# Fitting a nanobody to a hydrophobin

The target is unclassified hydrophobin 8 from Pleurotus ostreatus.

Target sequence: TPLVARTEPTCSSTEIKCCENVGTAAVVSSVLTPILVSIPLVGPLLSLLGLNAVVALLFGTVDVVLGLTCSGIDVGGSCNAQTVCCENVQFNGLINVGCVAIDIL

Starting nanobody, numbered sequentially along the chain: ELQLVESGGGLVQAGGSLTVSCAASGFTGEPLLMHWSRQAPGKERELVATITRDGSTDYADTVKGRFTISRDNAKNTLYLQMNSLKPEDTAMYYCARLERVGRFYAYWGQGTQVTVSG

Co-folded model of the target and the binder:
């Protein structure tokens, strides 16, 4: 029987999130835009440069996967949305950045 | 090779001043916007100051009146003059520029550490 190596990243319990909105900025723009408007310095730039420019400014590229409307998952908890592992969180926990979907373990 | 290299960080006492610099190489044309951001250990990265192509500047409330962003287009260098430094200004300071080459891209430097003892 061939062995298949697991290549999925390991997430700590603090990195696992349950998010109602996951995707690039274009996919989640309706939820993302109000959050961005509220951030100091970012709101005026959004009006001046547009969403794609601001996303690139903040996150490096427009292709980054974001998790929004997220909560942690505790022992015994369930996720009725999408379980993700994210590289970091920004803006007072409102924007989870660098997210990939994971199976619940 | 497109590069941003920050320099000028160091240890400074509270109430002191420091200027950090960001040298850009390999870029053609002017950026849409340049900025300084900072990240303290265990904290989120935050925007500190912005300067647009037309020279308009803006600052975070926590640094307004103390910090000044400027650029020297002849040297392709961005500056942040930091006055009246406080211990809470301790952070890694990053320079960045927003470009549009078909798509929007942000280029970041590696950062320069500023430590304010008080």
């Amino acid at each position: 029987t061939p062995l298949v190596a697991r290549t999925e990243p390991t997430c700590s319990s603090t990195e696992i999130k349950c998010c109602e909105n996951v995707g690039t900025a274009a996919v989640v723009s309706s939820v993302l835009t109000p959050i961005l408007v509220s951030i100091p310095l970012v709101g005026p730039l959004l009006s001046l440069l547009g969403l794609n420019a601001v996303v690139a400014l903040l996150f490096g590229t427009v292709d980054v996967v974001l998790g929004l409307t997220c909560s942690g998952i505790d022992v015994g908890g369930s996720c009725n949305a999408q379980t993700v592992c994210c590289e970091n969180v920004q803006f007072n926990g409102l924007i989870n950045v660098g997210c990939v979907a994971i199976d619940i373990l | 090779e497109l590069q941003l290299v920050e320099s000028g960080g160091g240890l400074v006492q509270a109430g002191g001043s420091l200027t950090v610099s960001c040298a850009a190489s390999g870029f053609t044309g002017e950026p849409l916007l340049m900025h300084w951001s900072r990240q303290a250990p265990g904290k989120e990265r935050e925007l500190v100051a912005t300067i647009t192509r037309d020279g308009s500047t803006d600052y975070a409330d926590t640094v307004k009146g103390r910090f000044t962003i400027s650029r020297d287009n002849a040297k392709n260098t961005l500056y942040l003059q930091m006055n009246s430094l406080k211990p809470e200004d301790t952070a890694m300071y990053y320079c960045a520029r927003l470009e549009r080459v078909g798509r929007f891209y942000a280029y970041w430097g590696q950062g320069t550490q500023v430590t304010v003892s008080g």

Every structure and effect on binding described here comes from a computer prediction, not a measurement.

## The CDR3 and CDR1 contacts

The binder's Ala106, in CDR3, rests against target Leu57 and shares a backbone hydrogen bond with target Gly60. Does Ala106→Met make the nanobody stick better? No, predicted binding is worse, so the starting design remains the parent, the best design so far.

Methionine touches target Ala56 and Leu57, but the Gly60 bond disappears. Farther away, binder Glu44 loses its packing against target Phe91 and its hydrogen bond to target Asn92, suggesting that accommodating methionine shifts the whole binder.

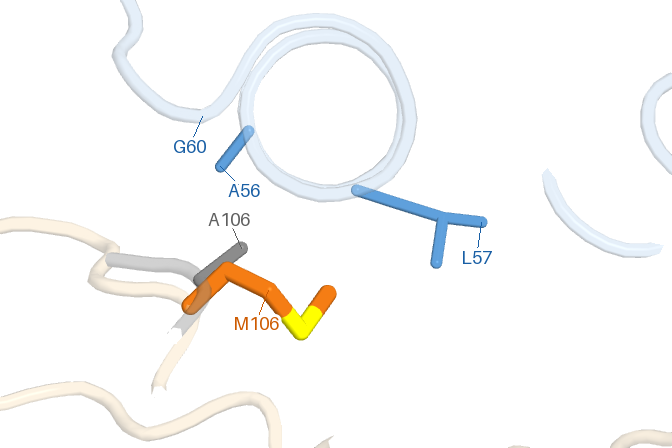
Ala106→Met beside target Ala56, Leu57 and Gly60, with the old side chain gray, the new one orange and target residues blue. Each close-up shows one of several predicted models, with close polar atoms joined by dashes; the description keeps to bonds found in a majority of the models.

Binder Leu33, in CDR1, lies against target Leu45 and Leu57. Does a mutant combining Leu33→Trp with Ala106→Met lose or gain affinity? It is predicted to lose a great deal. No reliable bound arrangement emerges. Tryptophan may crowd the target's leucines, though its effect is not tested alone.

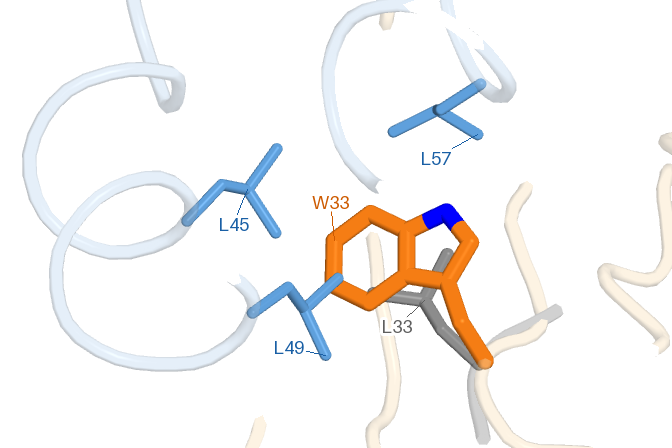
Leu33→Trp with target Leu45, Leu49 and Leu57.

Binder Phe104, in CDR3, contacts target Asn52 and Ala53. Which way does affinity move when Phe104→Ile is paired with Leu33→Val? Modelled affinity falls, and the binder's placement is uncertain. Both substitutions shrink a hydrophobic side chain, so either could leave a gap.

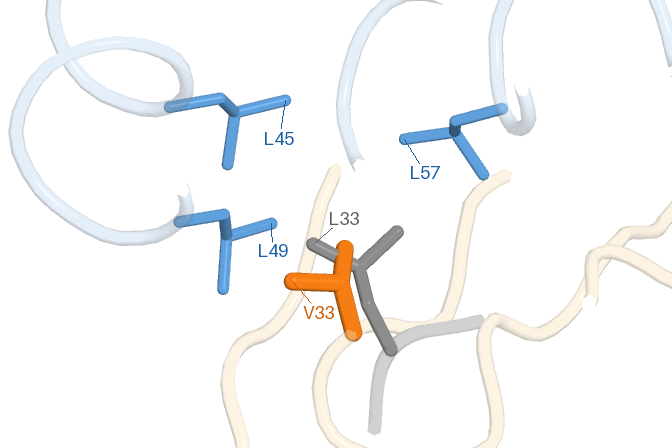
Leu33→Val with target Leu45, Leu49 and Leu57.

Binder Leu98, also in CDR3, touches target Ala53, Ala56 and Leu57. Do Leu98→Phe and Ala106→Asp together leave affinity intact? No, computed affinity drops sharply. There is no dependable structure to inspect, but a rigid ring or a negative charge could each fit poorly near target Leu57.

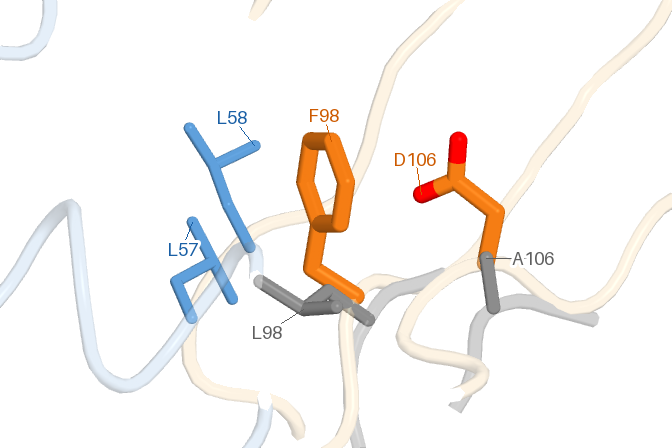
Leu98→Phe and Ala106→Asp near target Leu57 and Leu58, with the parent overlaid on the new pose.

Binder His35, in CDR1, also meets target Leu57. Does His35→Val tighten binding? Yes, predicted binding improves, and this mutant becomes the parent.

Valine keeps the Leu57 contact, while binder Leu33 reaches target Leu49, binder Thr50 meets target Leu45, and binder Trp108 hydrogen-bonds to the backbone of target Leu57. In exchange, binder Leu98 leaves target Ala56 and the bond to target Gly60 is lost. A compact, nonpolar side chain probably lets these leucines settle in better than polar histidine does.

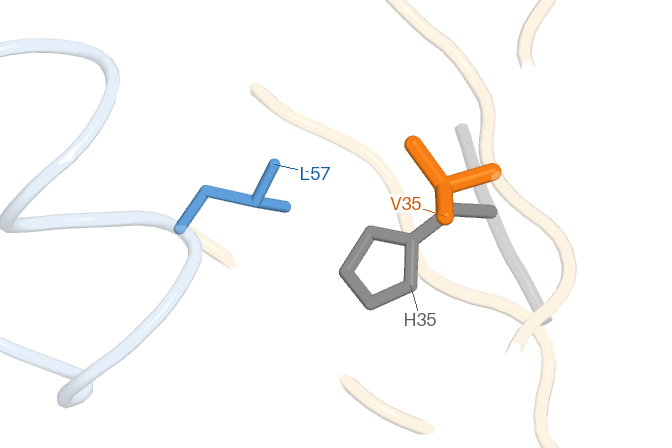
His35→Val next to target Leu57.

## The CDR3 salt bridge and its neighbours

Binder Arg103 forms a salt bridge with target Asp63, and binder Leu98 now leans on target Ala53. Is affinity lost or gained with Leu98→Phe plus Arg103→Leu? The prediction is a large loss, with no trustworthy pose. Leucine cannot form the salt bridge and phenylalanine may crowd the interface, but this mutant cannot separate the two effects.

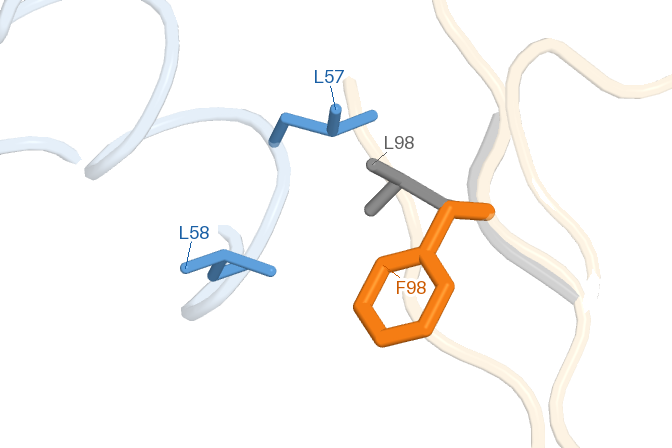
Leu98→Phe near target Leu57 and Leu58, with the parent overlaid on the new pose.

The ring of binder Phe104 still lies against target Asn52 and Ala53. Does Phe104→Lys gain or lose affinity compared with the parent? It is expected to lose heavily.

Lysine finds no stable partner, and the neighbouring Arg103 salt bridge disappears too. New contacts from the binder's framework do not compensate. The ring may therefore hold this part of CDR3 against the target's helix, a job ill suited to a flexible, charged side chain.

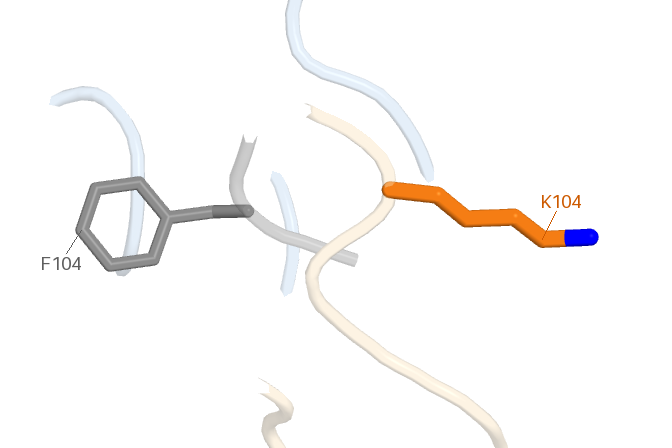
Phe104→Lys, with the parent overlaid on the new pose and no target residue close enough to draw.

## The CDR2 edge and the target's helical face

Binder Tyr59, in CDR2, only grazes target Leu41. Does affinity survive Tyr59→Asp combined with Phe104→Val? Probably not: the prediction leans toward a drop, and the parent is kept.

Aspartate is just as peripheral as tyrosine, while valine keeps target Ala53 but loses Asn52. Reduced coverage of the helix is a plausible cause, although the added charge could also contribute.

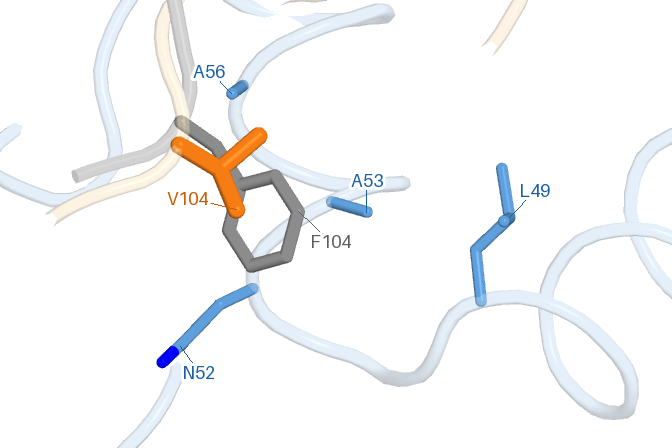
Phe104→Val with target Leu49, Asn52, Ala53 and Ala56.

Does Tyr59→Trp, at that same glancing contact, give a better grip? No, predicted binding stays roughly where it was, and the substitution is not carried forward. Tryptophan still only brushes target Leu41. A few CDR3 contacts appear elsewhere, but position 59 seems too marginal for a larger ring to matter.

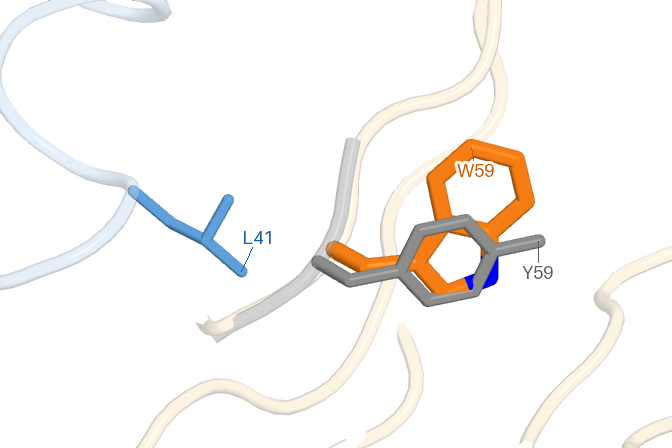
Tyr59→Trp beside target Leu41.

What about Leu98→Phe alone, at the binder's contact with target Ala53: is affinity lost or gained? Computed affinity falls steeply, and the binder cannot be placed with confidence. This substitution is damaging enough by itself to account for both earlier pairs containing it, though that does not clear its partners. The site probably cannot accommodate a broad, flat ring.

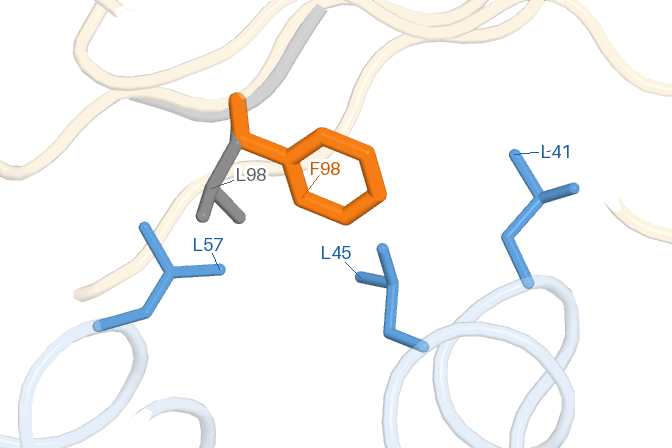
Leu98→Phe with target Leu41, Leu45 and Leu57, the parent overlaid on the new pose.

In the current parent, binder Ala106 touches target Leu57 without the original Gly60 bond. Does Ala106→Val raise or lower affinity? It raises predicted affinity slightly, and joins Val35 in the new parent.

Valine spans target Ala56, Leu57 and Gly60, although binder Trp108 gives up its hydrogen bond. The short, branched side chain may fill available space without the disturbance seen with methionine.

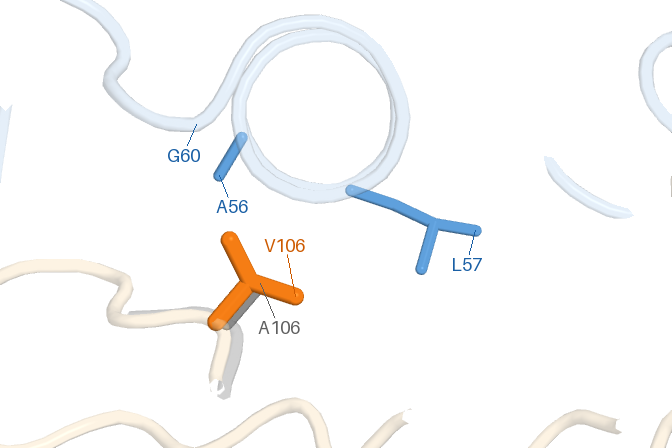
Ala106→Val with target Ala56, Leu57 and Gly60.

With binder Val106 on that patch and binder Tyr59 skimming target Leu41, do Tyr59→Leu and Val106→Arg leave affinity unchanged? No, modelled affinity increases slightly, and both substitutions pass into the parent.

Arginine lies against target Leu57 and Gly60 and hydrogen-bonds to the backbone of target Leu57 and Leu58. Binder Leu59 hardly reaches target Leu41, though its neighbour Ala60 now contacts it. Arginine can donate hydrogen bonds from its tip, as methionine cannot, which may explain why this long side chain fits. Still, neither substitution can be credited alone.

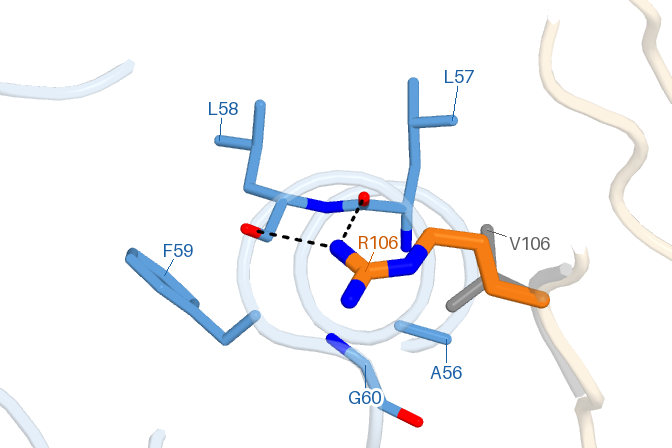
Val106→Arg with target Ala56, Leu57, Leu58, Phe59 and Gly60.

Binder Asp58, in CDR2, sits against target Leu41. Does Asp58→Asn make the binder hold on better? No, binding is predicted to stay about level, so the parent keeps aspartate. Asparagine makes the same contact, suggesting that the charge matters little here.

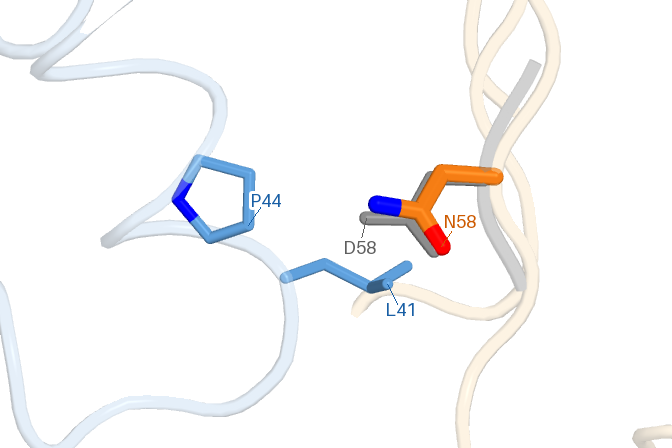
Asp58→Asn near target Leu41 and Pro44.

## CDR3 along the helix and adjoining loop

Binder Arg103 pairs with target Asp63, while binder Phe104 now covers target Asn52, Ala53 and Ala56. Does the mutant with Arg103→Leu and Phe104→His lose or gain affinity? It suffers a large predicted loss.

Histidine retains all of the ring's partners, but leucine makes no lasting contact. That points to the missing salt bridge, although the more polar histidine may share the blame.

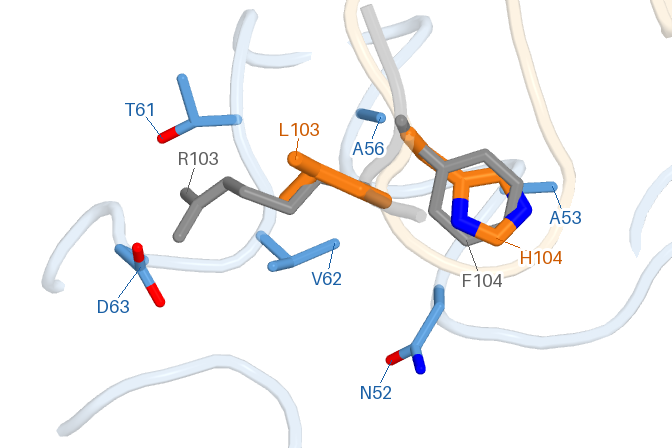
Arg103→Leu and Phe104→His with target Asn52, Ala53, Ala56 and Asp63.

Binder Leu98 once again touches target Ala53, Ala56 and Leu57 in this parent. Does Leu98→Gly leave affinity intact? No, expected affinity drops greatly, and no convincing complex forms. Glycine probably leaves a cavity and loosens the loop. Together with the phenylalanine result, this suggests a site closely matched to leucine's size and shape.

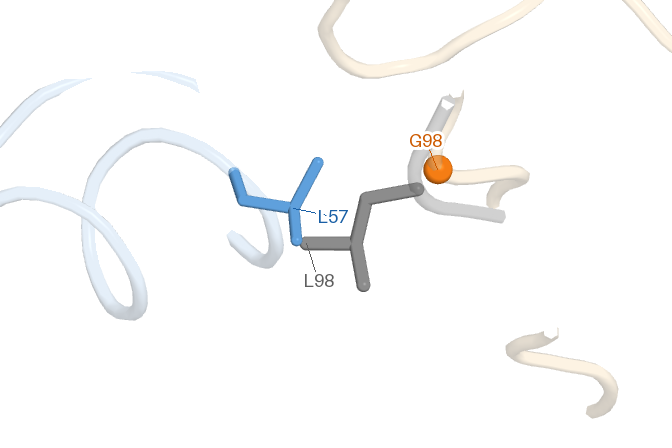
Leu98→Gly near target Leu57, with the parent overlaid on the new pose.

## The interface as a whole

The best design carries His35→Val, Tyr59→Leu and Ala106→Arg, the last reached by way of valine. It is predicted to bind far better than the starting nanobody, with moderate confidence in the modelled interface.

Final sequence: ELQLVESGGGLVQAGGSLTVSCAASGFTGEPLLMVWSRQAPGKERELVATITRDGSTDLADTVKGRFTISRDNAKNTLYLQMNSLKPEDTAMYYCARLERVGRFYRYWGQGTQVTVSG

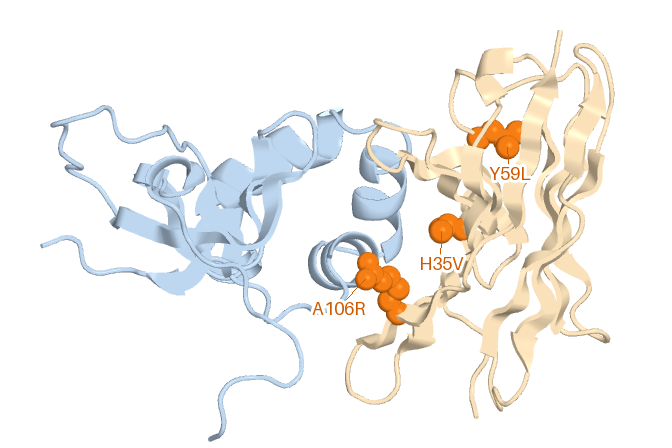
The final complex, with the target pale blue, the binder pale orange and side chains that differ from the start as orange spheres.

The predictions favor aliphatic side chains against the target's Leu45, Leu49 and Leu57: leucine at binder positions 33 and 98, and valine at 35. They also favor phenylalanine at 104, covering target Asn52, Ala53 and Ala56.

Polar contacts surround this core. Binder Arg103 pairs with target Asp63, and binder Glu44, never varied, bonds to the backbone of target Phe91 and Asn92. Binder position 106 suits compact valine or, alongside Leu59, an arginine that reaches the target's backbone. Binder positions 58 and 59 look more permissive, accepting asparagine and tryptophan respectively.

The predictions argue against phenylalanine or glycine at 98, lysine at 104 and methionine at 106. On the weaker evidence of paired substitutions, they also discourage resizing Leu33, shrinking Phe104, removing Arg103 or placing aspartate at 59 or 106.